# Redesigning a minibinder for a PepSY-like protein

Our target is a putative beta-lactamase-inhibitor-like PepSY-like domain-containing protein from a Porphyromonadaceae bacterium.

Target sequence: MKKILLISALLISVWAVKADNRDQQIAFAQLPKSAQTFVEKHFSKDNISVIFKDIDRTSVSYEVYFKDGGEVEFSSNGDWKDIDCKRSQFPQSILPAKIYSFLTRNHSDLRIITVEKKKSGYEIEMNNDLEVKFDRSGNFLRYED

Starting binder: DEREEFERQLDVLLRLAIKLYNESDDPEVREAALEIIFFLRYVAKAAEKGDEEPVKAFEEGYPEHVEKVEELLREIQ

Predicted complex (target, then binder):
């Protein structure tokens, strides 16, 4: 590899870093235990690329990036907030069963790309940009444009 | 459309930087990949807050950054 290309990449990156960036790269063991357990159960520890701890004012969150570019975000207590699976299959058993049943019955030709978990329920984006909302119990609410 | 294109570009470069980090054995290349990832995370947060300056800087530099990361990836193959 040519040092000139490496130096060019580093110079580009130096411009990008802001002085008050609160991101911190962390090791797996530094995640909340519940987040560690979740990743081991539904993903694979071996597929992890890099993990960040993000402090925004008084909020702490954790973001696990996988080698395929997928990601999982956790709240400070280790509960998952967002899952983006990119090219991989969305894991079974994370969502209420009613959600998997609804999607299999009504959209069997689509794949889940992202899921956001909110207090109000789940917001799901499919691979054709269809957005579907469910309540916390997994009952269908509506489609979103 | 502009928001969708921004998000697509951000995703593309993020995936490339992650790939570069995982596939390189060179500590300097790995550190550069991390710096790109830090920048992209900063830009994403700025966009959420409505801060246009980092978003515009990202968009202006995007084609060159993608090209350079792809060149680095080819060099390690």
């Amino acid at each position: 590899m040519k040092k000139i290309l490496l130096i060019s990449a580093l110079l580009i990156s130096v411009w990008a870093v802001k002085a008050d960036n609160r991101d911190q790269q962390i090791a797996f063991a530094q995640l909340p235990k519940s987040a560690q357990t979740f990743v081991e159960k539904h993903f694979s520890k071996d597929n992890i690329s890099v993990i960040f701890k993000d402090i925004d004012r008084t909020s702490v969150s954790y973001e696990v990036y996988f080698k395929d570019g997928g990601e999982v975000e956790f709240s400070s207590n280790g509960d998952w907030k967002d899952i983006d699976c990119k090219r991989s299959q969305f894991p079974q058993s994370i969502l209420p069963a009613k959600i998997y049943s609804f999607l299999t019955r009504n959209h069997s030709d689509l794949r889940i790309i992202t899921v956001e978990k909110k207090k109000s329920g789940y917001e799901i984006e499919m691979n054709n940009d269809l957005e579907v909302k469910f309540d916390r119990s997994g009952n269908f609410l509506r489609y979103e444009d | 459309d502009e928001r969708e294109e921004f998000e697509r570009q951000l995703d593309v470069l993020l995936r490339l930087a992650i790939k570069l980090y995982n596939e390189s054995d060179d500590p300097e290349v790995r550190e550069a990949a991390l710096e790109i990832i830090f920048f992209l995370r900063y830009v994403a947060k700025a966009a959420e807050k409505g801060d246009e300056e980092p978003v515009k800087a990202f968009e202006e530099g995007y084609p060159e950054h993608v090209e350079k990361v792809e060149e680095l990836l080819r060099e390690i193959q």

Every structure here is computed, and every verdict on binding comes from those models rather than from measurement.

## Step 1: F39L/R41L/A57V/E75Q

F39L/R41L/A57V/E75Q: a much worse binder, by prediction. The variant cannot be placed reliably on the target. In the starting design, our first incumbent, R41 on helix 2 forms salt bridges with target D23 and E63, hydrogen-bonds to Y65 and lies against F52. Leucine cannot supply those polar interactions. Since the other mutated positions make little contact, R41L is the likeliest culprit.

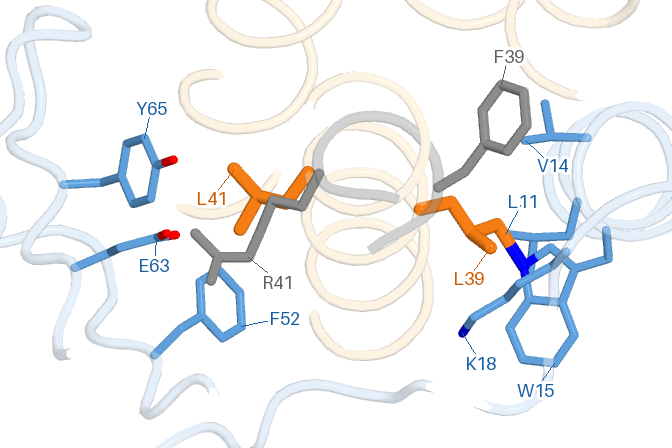
R41L and F39L near target V14, F52, E63 and Y65, with old side chains gray, new ones orange and target residues blue. Throughout, dashed lines are the polar contacts of just the one model drawn; the text goes by what most predictions agree on, which may be fewer bonds.

## Step 2: G61A

With G61A, we expect binding to decrease relative to the incumbent. Neither residue at this helix 3 position holds a contact with the target. Binder K68 newly meets target A9, but the contacts do not explain the decline.

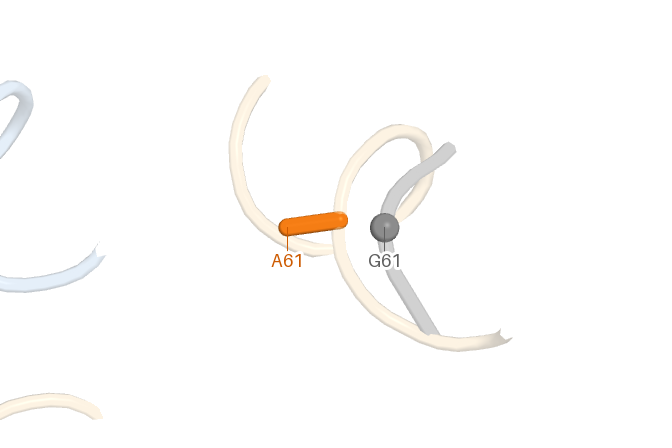
G61A, with no target residue close enough to draw.

## Step 3: E28M/Y42W/H65W

Variant E28M/Y42W/H65W, set against the target: a predicted loss in affinity. All three positions acquire contacts. M28 grazes target I4 and I7, W42 covers V17, K18 and A19, and W65 lies against L10, S13 and V14. Touching more of the target, then, need not help.

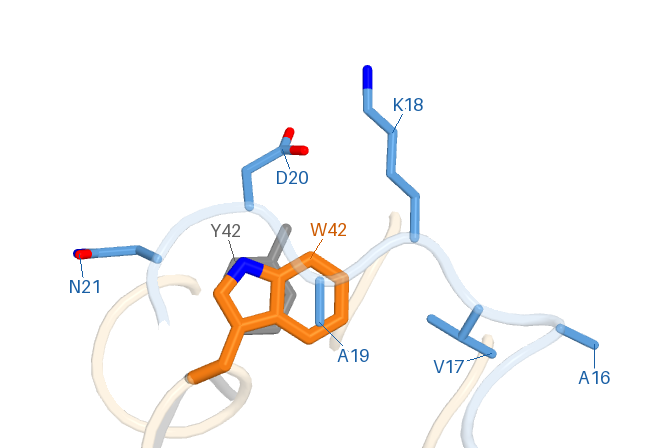
Y42W beside target V17, K18 and A19.

## Step 4: I36T

We mutate the binder with I36T, and the modelled outcome is a decline. I36, on helix 2, has no lasting target contact, while threonine just brushes target L10. A polar group may suit this greasy neighborhood poorly, or weaken the binder's own core.

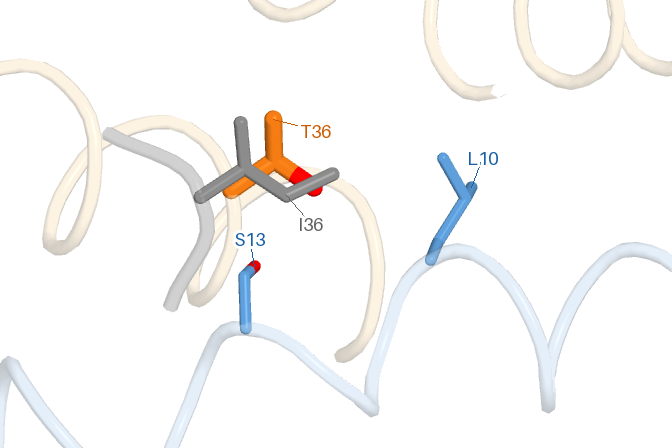
I36T near target L10 and S13.

## Step 5: E35Q/D51E/K68A

E35Q/D51E/K68A: a better predicted binder, and our new incumbent. None of the old residues engages the target steadily. Now Q35 on helix 2 rests against target L11 and V14, and A68 on helix 3 against L6 and L10. Loop residue E51 stays out of contact. Removing charges beside this hydrophobic target helix plausibly lets the binder settle against it, though we cannot apportion the credit.

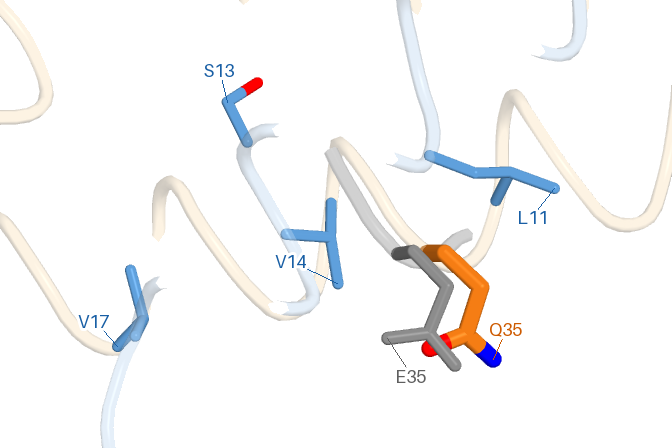
E35Q beside target L11, S13, V14 and V17.

## Step 6: I18L

Once I18L is included, binding is expected to fall below the incumbent's. Both side chains reach from helix 1 to target Y65. Elsewhere, binder K45 gains a salt bridge to target D23, but binder F38 and V69 lose target Q24 and L10, respectively. Perhaps leucine's different branching alters how the binder sits.

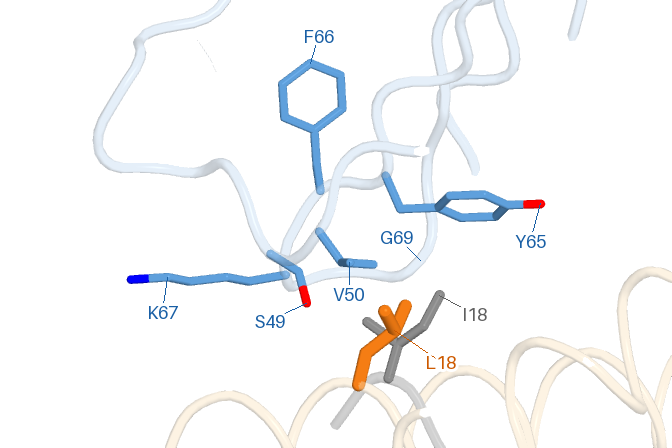
I18L among target S49, V50, Y65 and K67.

## Step 7: N22Y/E28D/F39W

Variant N22Y/E28D/F39W: a large loss in computed affinity. Tyrosine stays against target S49 and K67 but gives up N22's hydrogen bond to S49, which bonds to the backbone of binder I18 instead. D28 still skims target I7, and W39 keeps F39's partners, target V14 and V17. Either larger ring could be a poor fit.

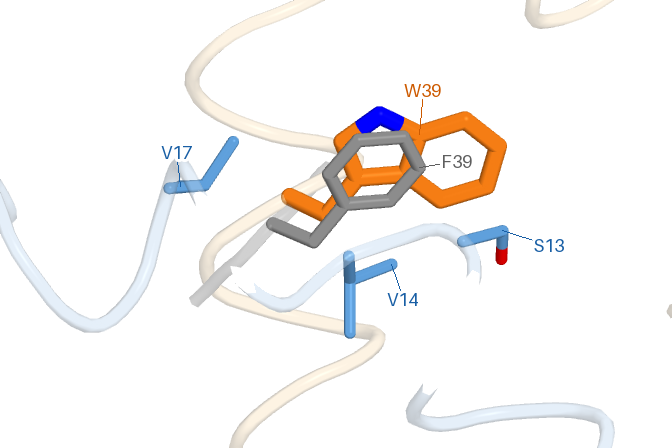
F39W beside target S13, V14 and V17.

## Step 8: L14V/I36L/K45P

We introduce L14V/I36L/K45P, and the predicted outcome is a steep decline. No dependable bound arrangement emerges. In the incumbent, L14 contacts target Y65, I36 now contacts L10, and K45 pairs with D54. Proline removes that charge and tends to break helices, making K45P my main suspect.

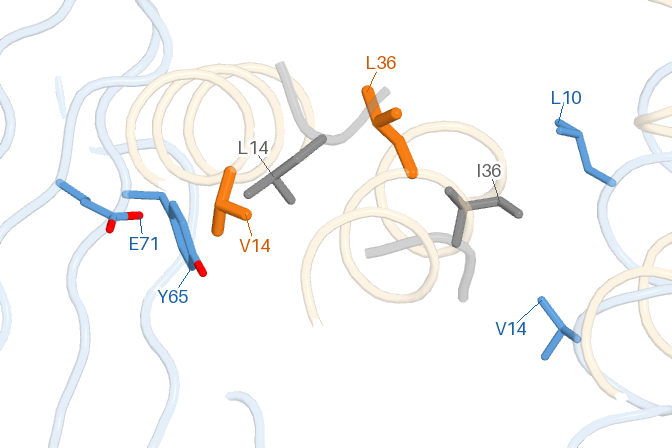
I36L and L14V laid onto the earlier design's pose, with target L10, V14, Y65 and E71.

## Step 9: R15Q

R15Q: a better binder in the model, so we carry it forward. R15, on helix 1, sits close to target R87, positive against positive. Glutamine instead nestles against target G69 and hydrogen-bonds to its backbone. This mutation stands alone, so it earns the credit, probably by exchanging repulsion for a favorable polar contact.

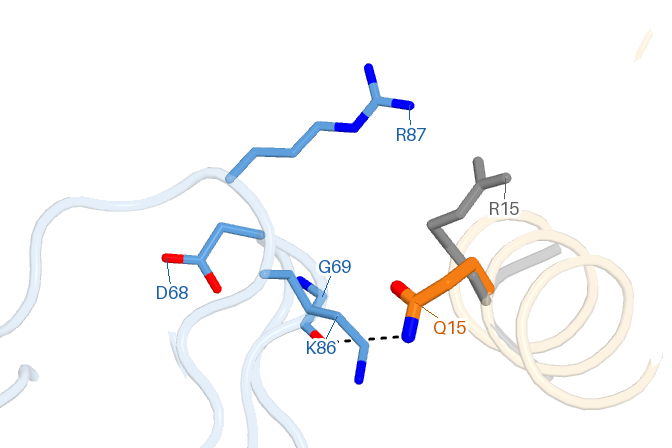
R15Q near target D68, G69, K86 and R87.

## Step 10: Y21R/N22A/E51D/E70Q

With Y21R/N22A/E51D/E70Q, we expect binding to drop far below the incumbent's. Y21's hydrogen bond to target Q25 disappears, and arginine only grazes S49 and V50. A22 touches target K67 but loses N22's bond to S49. Positions 51 and 70 remain out of contact, so the damage probably lies at this end of helix 1.

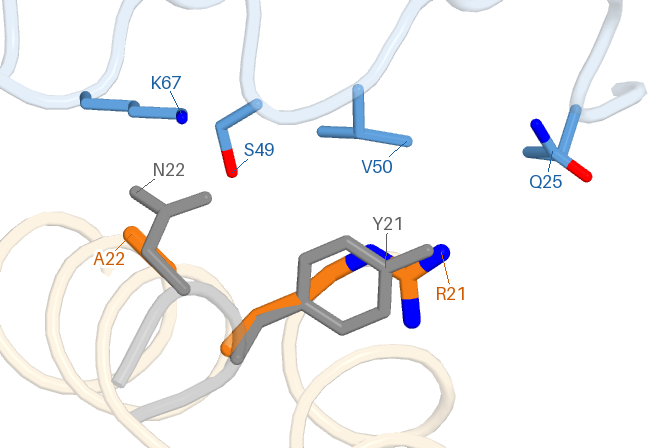
N22A and Y21R near target Q25, S49, V50 and K67.

## Step 11: E23D

Variant E23D: essentially no change in predicted affinity. This helix 1 position keeps its charge and has no regular target partner either way. The incumbent stays.

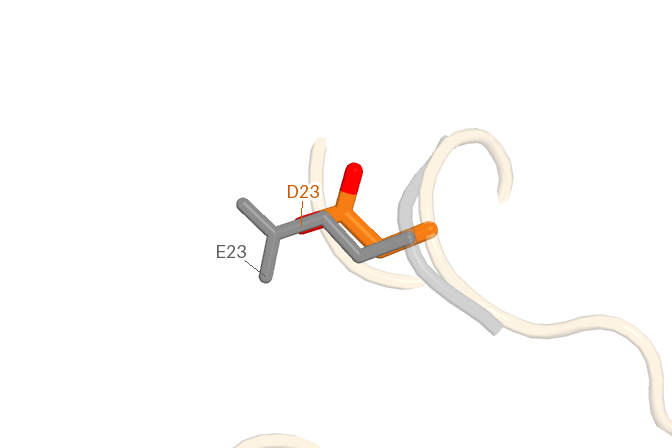
E23D, with no target residue within drawing range.

## Step 12: D26N/E28I/F38N/R41H

We make D26N/E28I/F38N/R41H, and the computed outcome is a sharp decline. The binder shifts on the target. N26 loses D26's salt bridge to target K3, I28 meets L5, and N38 keeps F52 but loses D23 and Q24. H41 hydrogen-bonds to target D54 and Y65, yet lacks arginine's salt bridges to D23 and E63. As in step 1, those charge pairs look hard to replace, although other mutations again cloud the comparison.

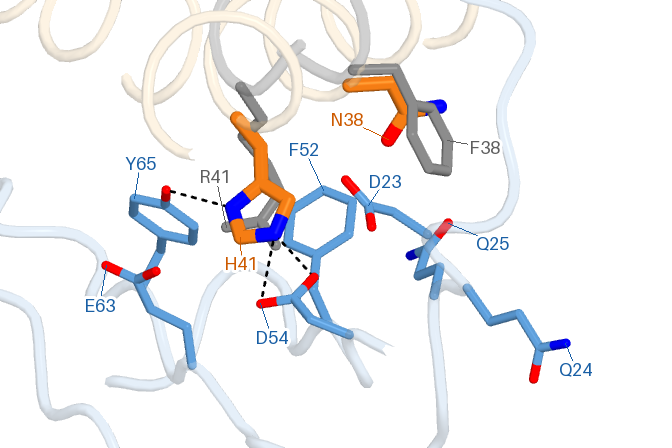
R41H and F38N among target D23, F52, D54, E63 and Y65.

## Step 13: E64I

E64I: no real change in predicted binding. Isoleucine on helix 3 reaches target A9 and I12, where glutamate had no sustained contact. The chemistry matches but apparently adds little, and we keep the incumbent.

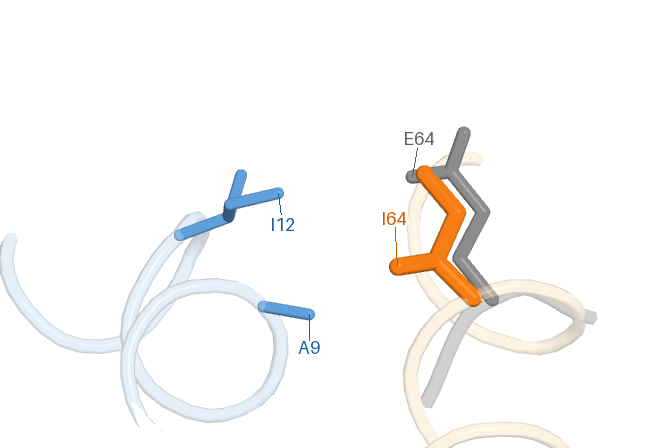
E64I beside target A9 and I12.

## Step 14: L34R

Once L34R is considered, binding is expected to weaken relative to the incumbent. L34, on helix 2, lies against target Q25 and F52; arginine retains only a glancing touch on Q25. This spot seems to prefer a compact nonpolar side chain to a long charged one.

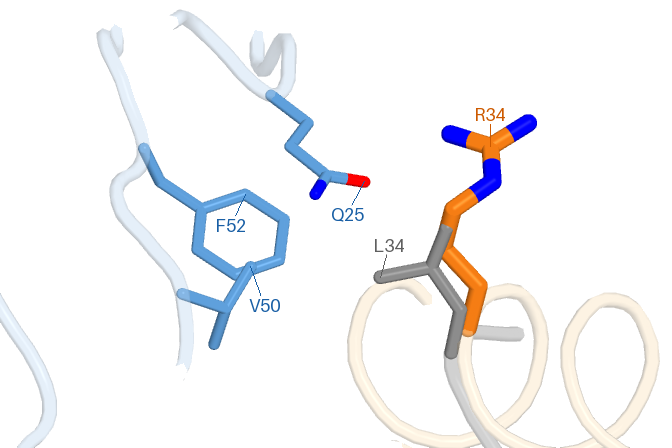
L34R near target Q25, V50 and F52.

## Step 15: N22G/H65P/E75Q

Variant N22G/H65P/E75Q: a loss in modelled affinity. G22 still hydrogen-bonds to target S49, through its backbone, and Q75 remains peripheral. P65 abandons H65's contact with target L10 and hydrogen bond to S13. The binder also shifts, parting D26 from target K3 and breaking Q15's bond to target G69. A proline disturbing helix 3 is a plausible cause.

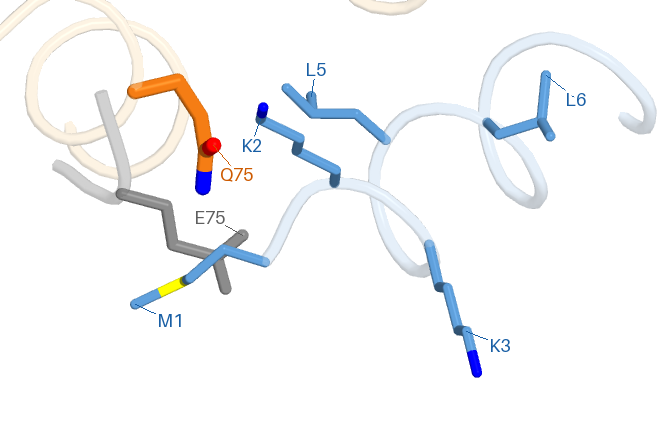
E75Q near target M1, K2, K3 and L6.

## Step 16: Y42S

We try Y42S, and the predicted outcome is about even. Serine gives up this helix 2 tyrosine's contact with target V17, suggesting that the contact is dispensable. The incumbent stands.

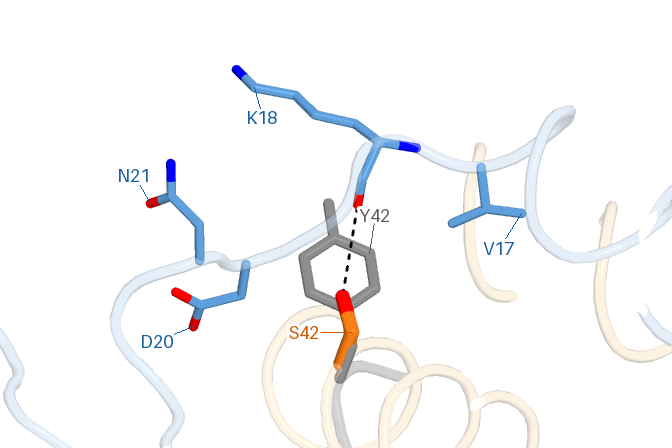
Y42S near target V17, K18, D20 and N21.

## Step 17: D26W/E28Y/I36P

D26W/E28Y/I36P: a far worse binder, by prediction. The model finds no trustworthy placement. The mutations remove D26's charge pairing with target K3, put a ring where E28 grazes I7, and insert proline into helix 2 opposite L10. Helix disruption may well contribute.

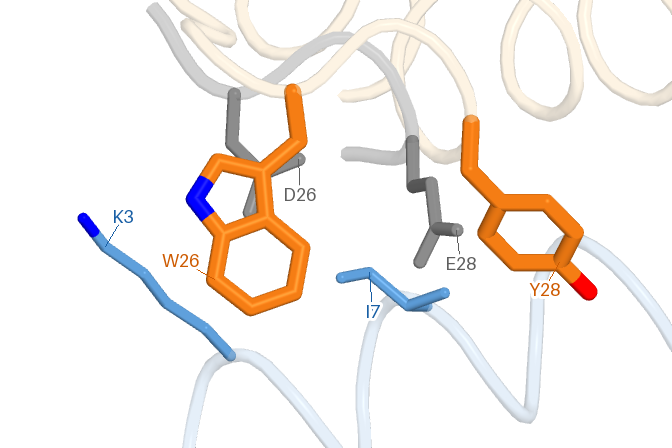
E28Y and D26W near target K3 and I7.

## Step 18: I18V/N22G/E53A/E64I

With I18V/N22G/E53A/E64I, we expect binding to increase, and this becomes the incumbent. V18 keeps I18's contact with target Y65, and the backbones of V18 and G22 hydrogen-bond to target S49. Binder Y21 gains target S49 and V50, while Q15 trades its bond to target G69 for contact with K86. A53 has no steady partner, and I64, neutral alone earlier, skims target A9.

Smaller side chains may let helix 1 approach the target's strand more closely. But N22G also appears in step 15's decline, so we cannot credit it alone.

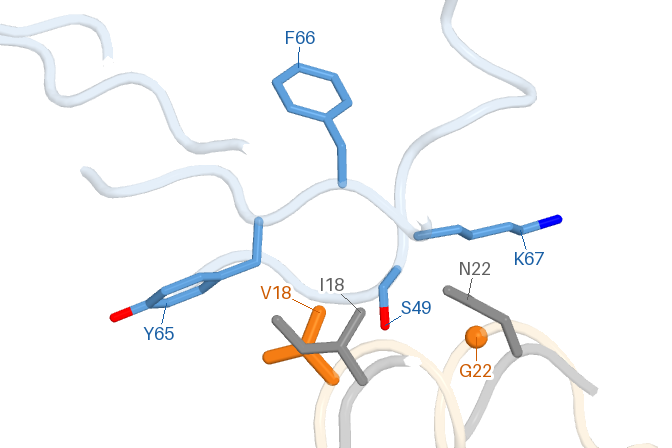
I18V and N22G near target S49, Y65, F66 and K67.

## The resulting design

Our best design carries R15Q/I18V/N22G/E35Q/D51E/E53A/E64I/K68A. It is predicted to bind far better than the start, with a confidently modelled interface.

Final binder: DEREEFERQLDVLLQLAVKLYGESDDPEVREAALQIIFFLRYVAKAAEKGEEAPVKAFEEGYPIHVEAVEELLREIQ

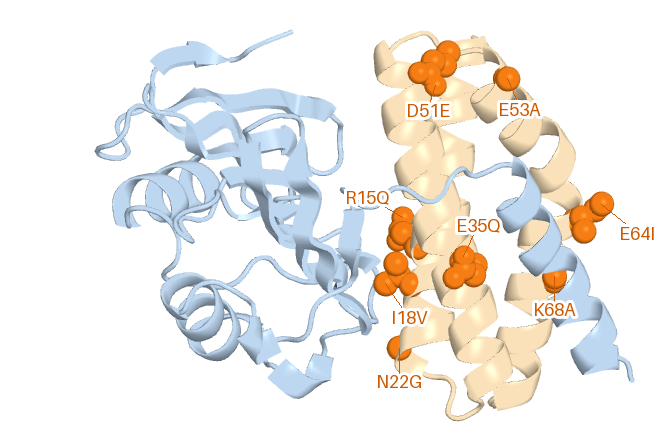
The final complex, with the target pale blue, the binder pale orange and side chains that differ from the start as orange spheres.

## What this target wants

On the target's strands, the predictions favor positive charge at binder R41 and K45, facing target D23, E63 and D54. Around target F52 and Y65, they favor nonpolar side chains: binder L14, V18, I37 and F38, with L34 nearby. Binder Y21 supplies a hydrogen bond to target Q25, while valine at 18 and glycine at 22 work in combination beside target S49. Near target R87, neutral glutamine at binder position 15 beats arginine.

Along the target's hydrophobic helix, from L6 to V14, the models favor uncharged partners, including binder Q35, I36 and A68. Negative charges sit at its edge, where binder D26 and E71 pair with target K3 and K2.

The predictions argue against prolines within the binder's helices, replacing R41, arginine at 34, leucine at 18, threonine at 36, alanine at 61, and adding bulky rings simply to touch more of the target.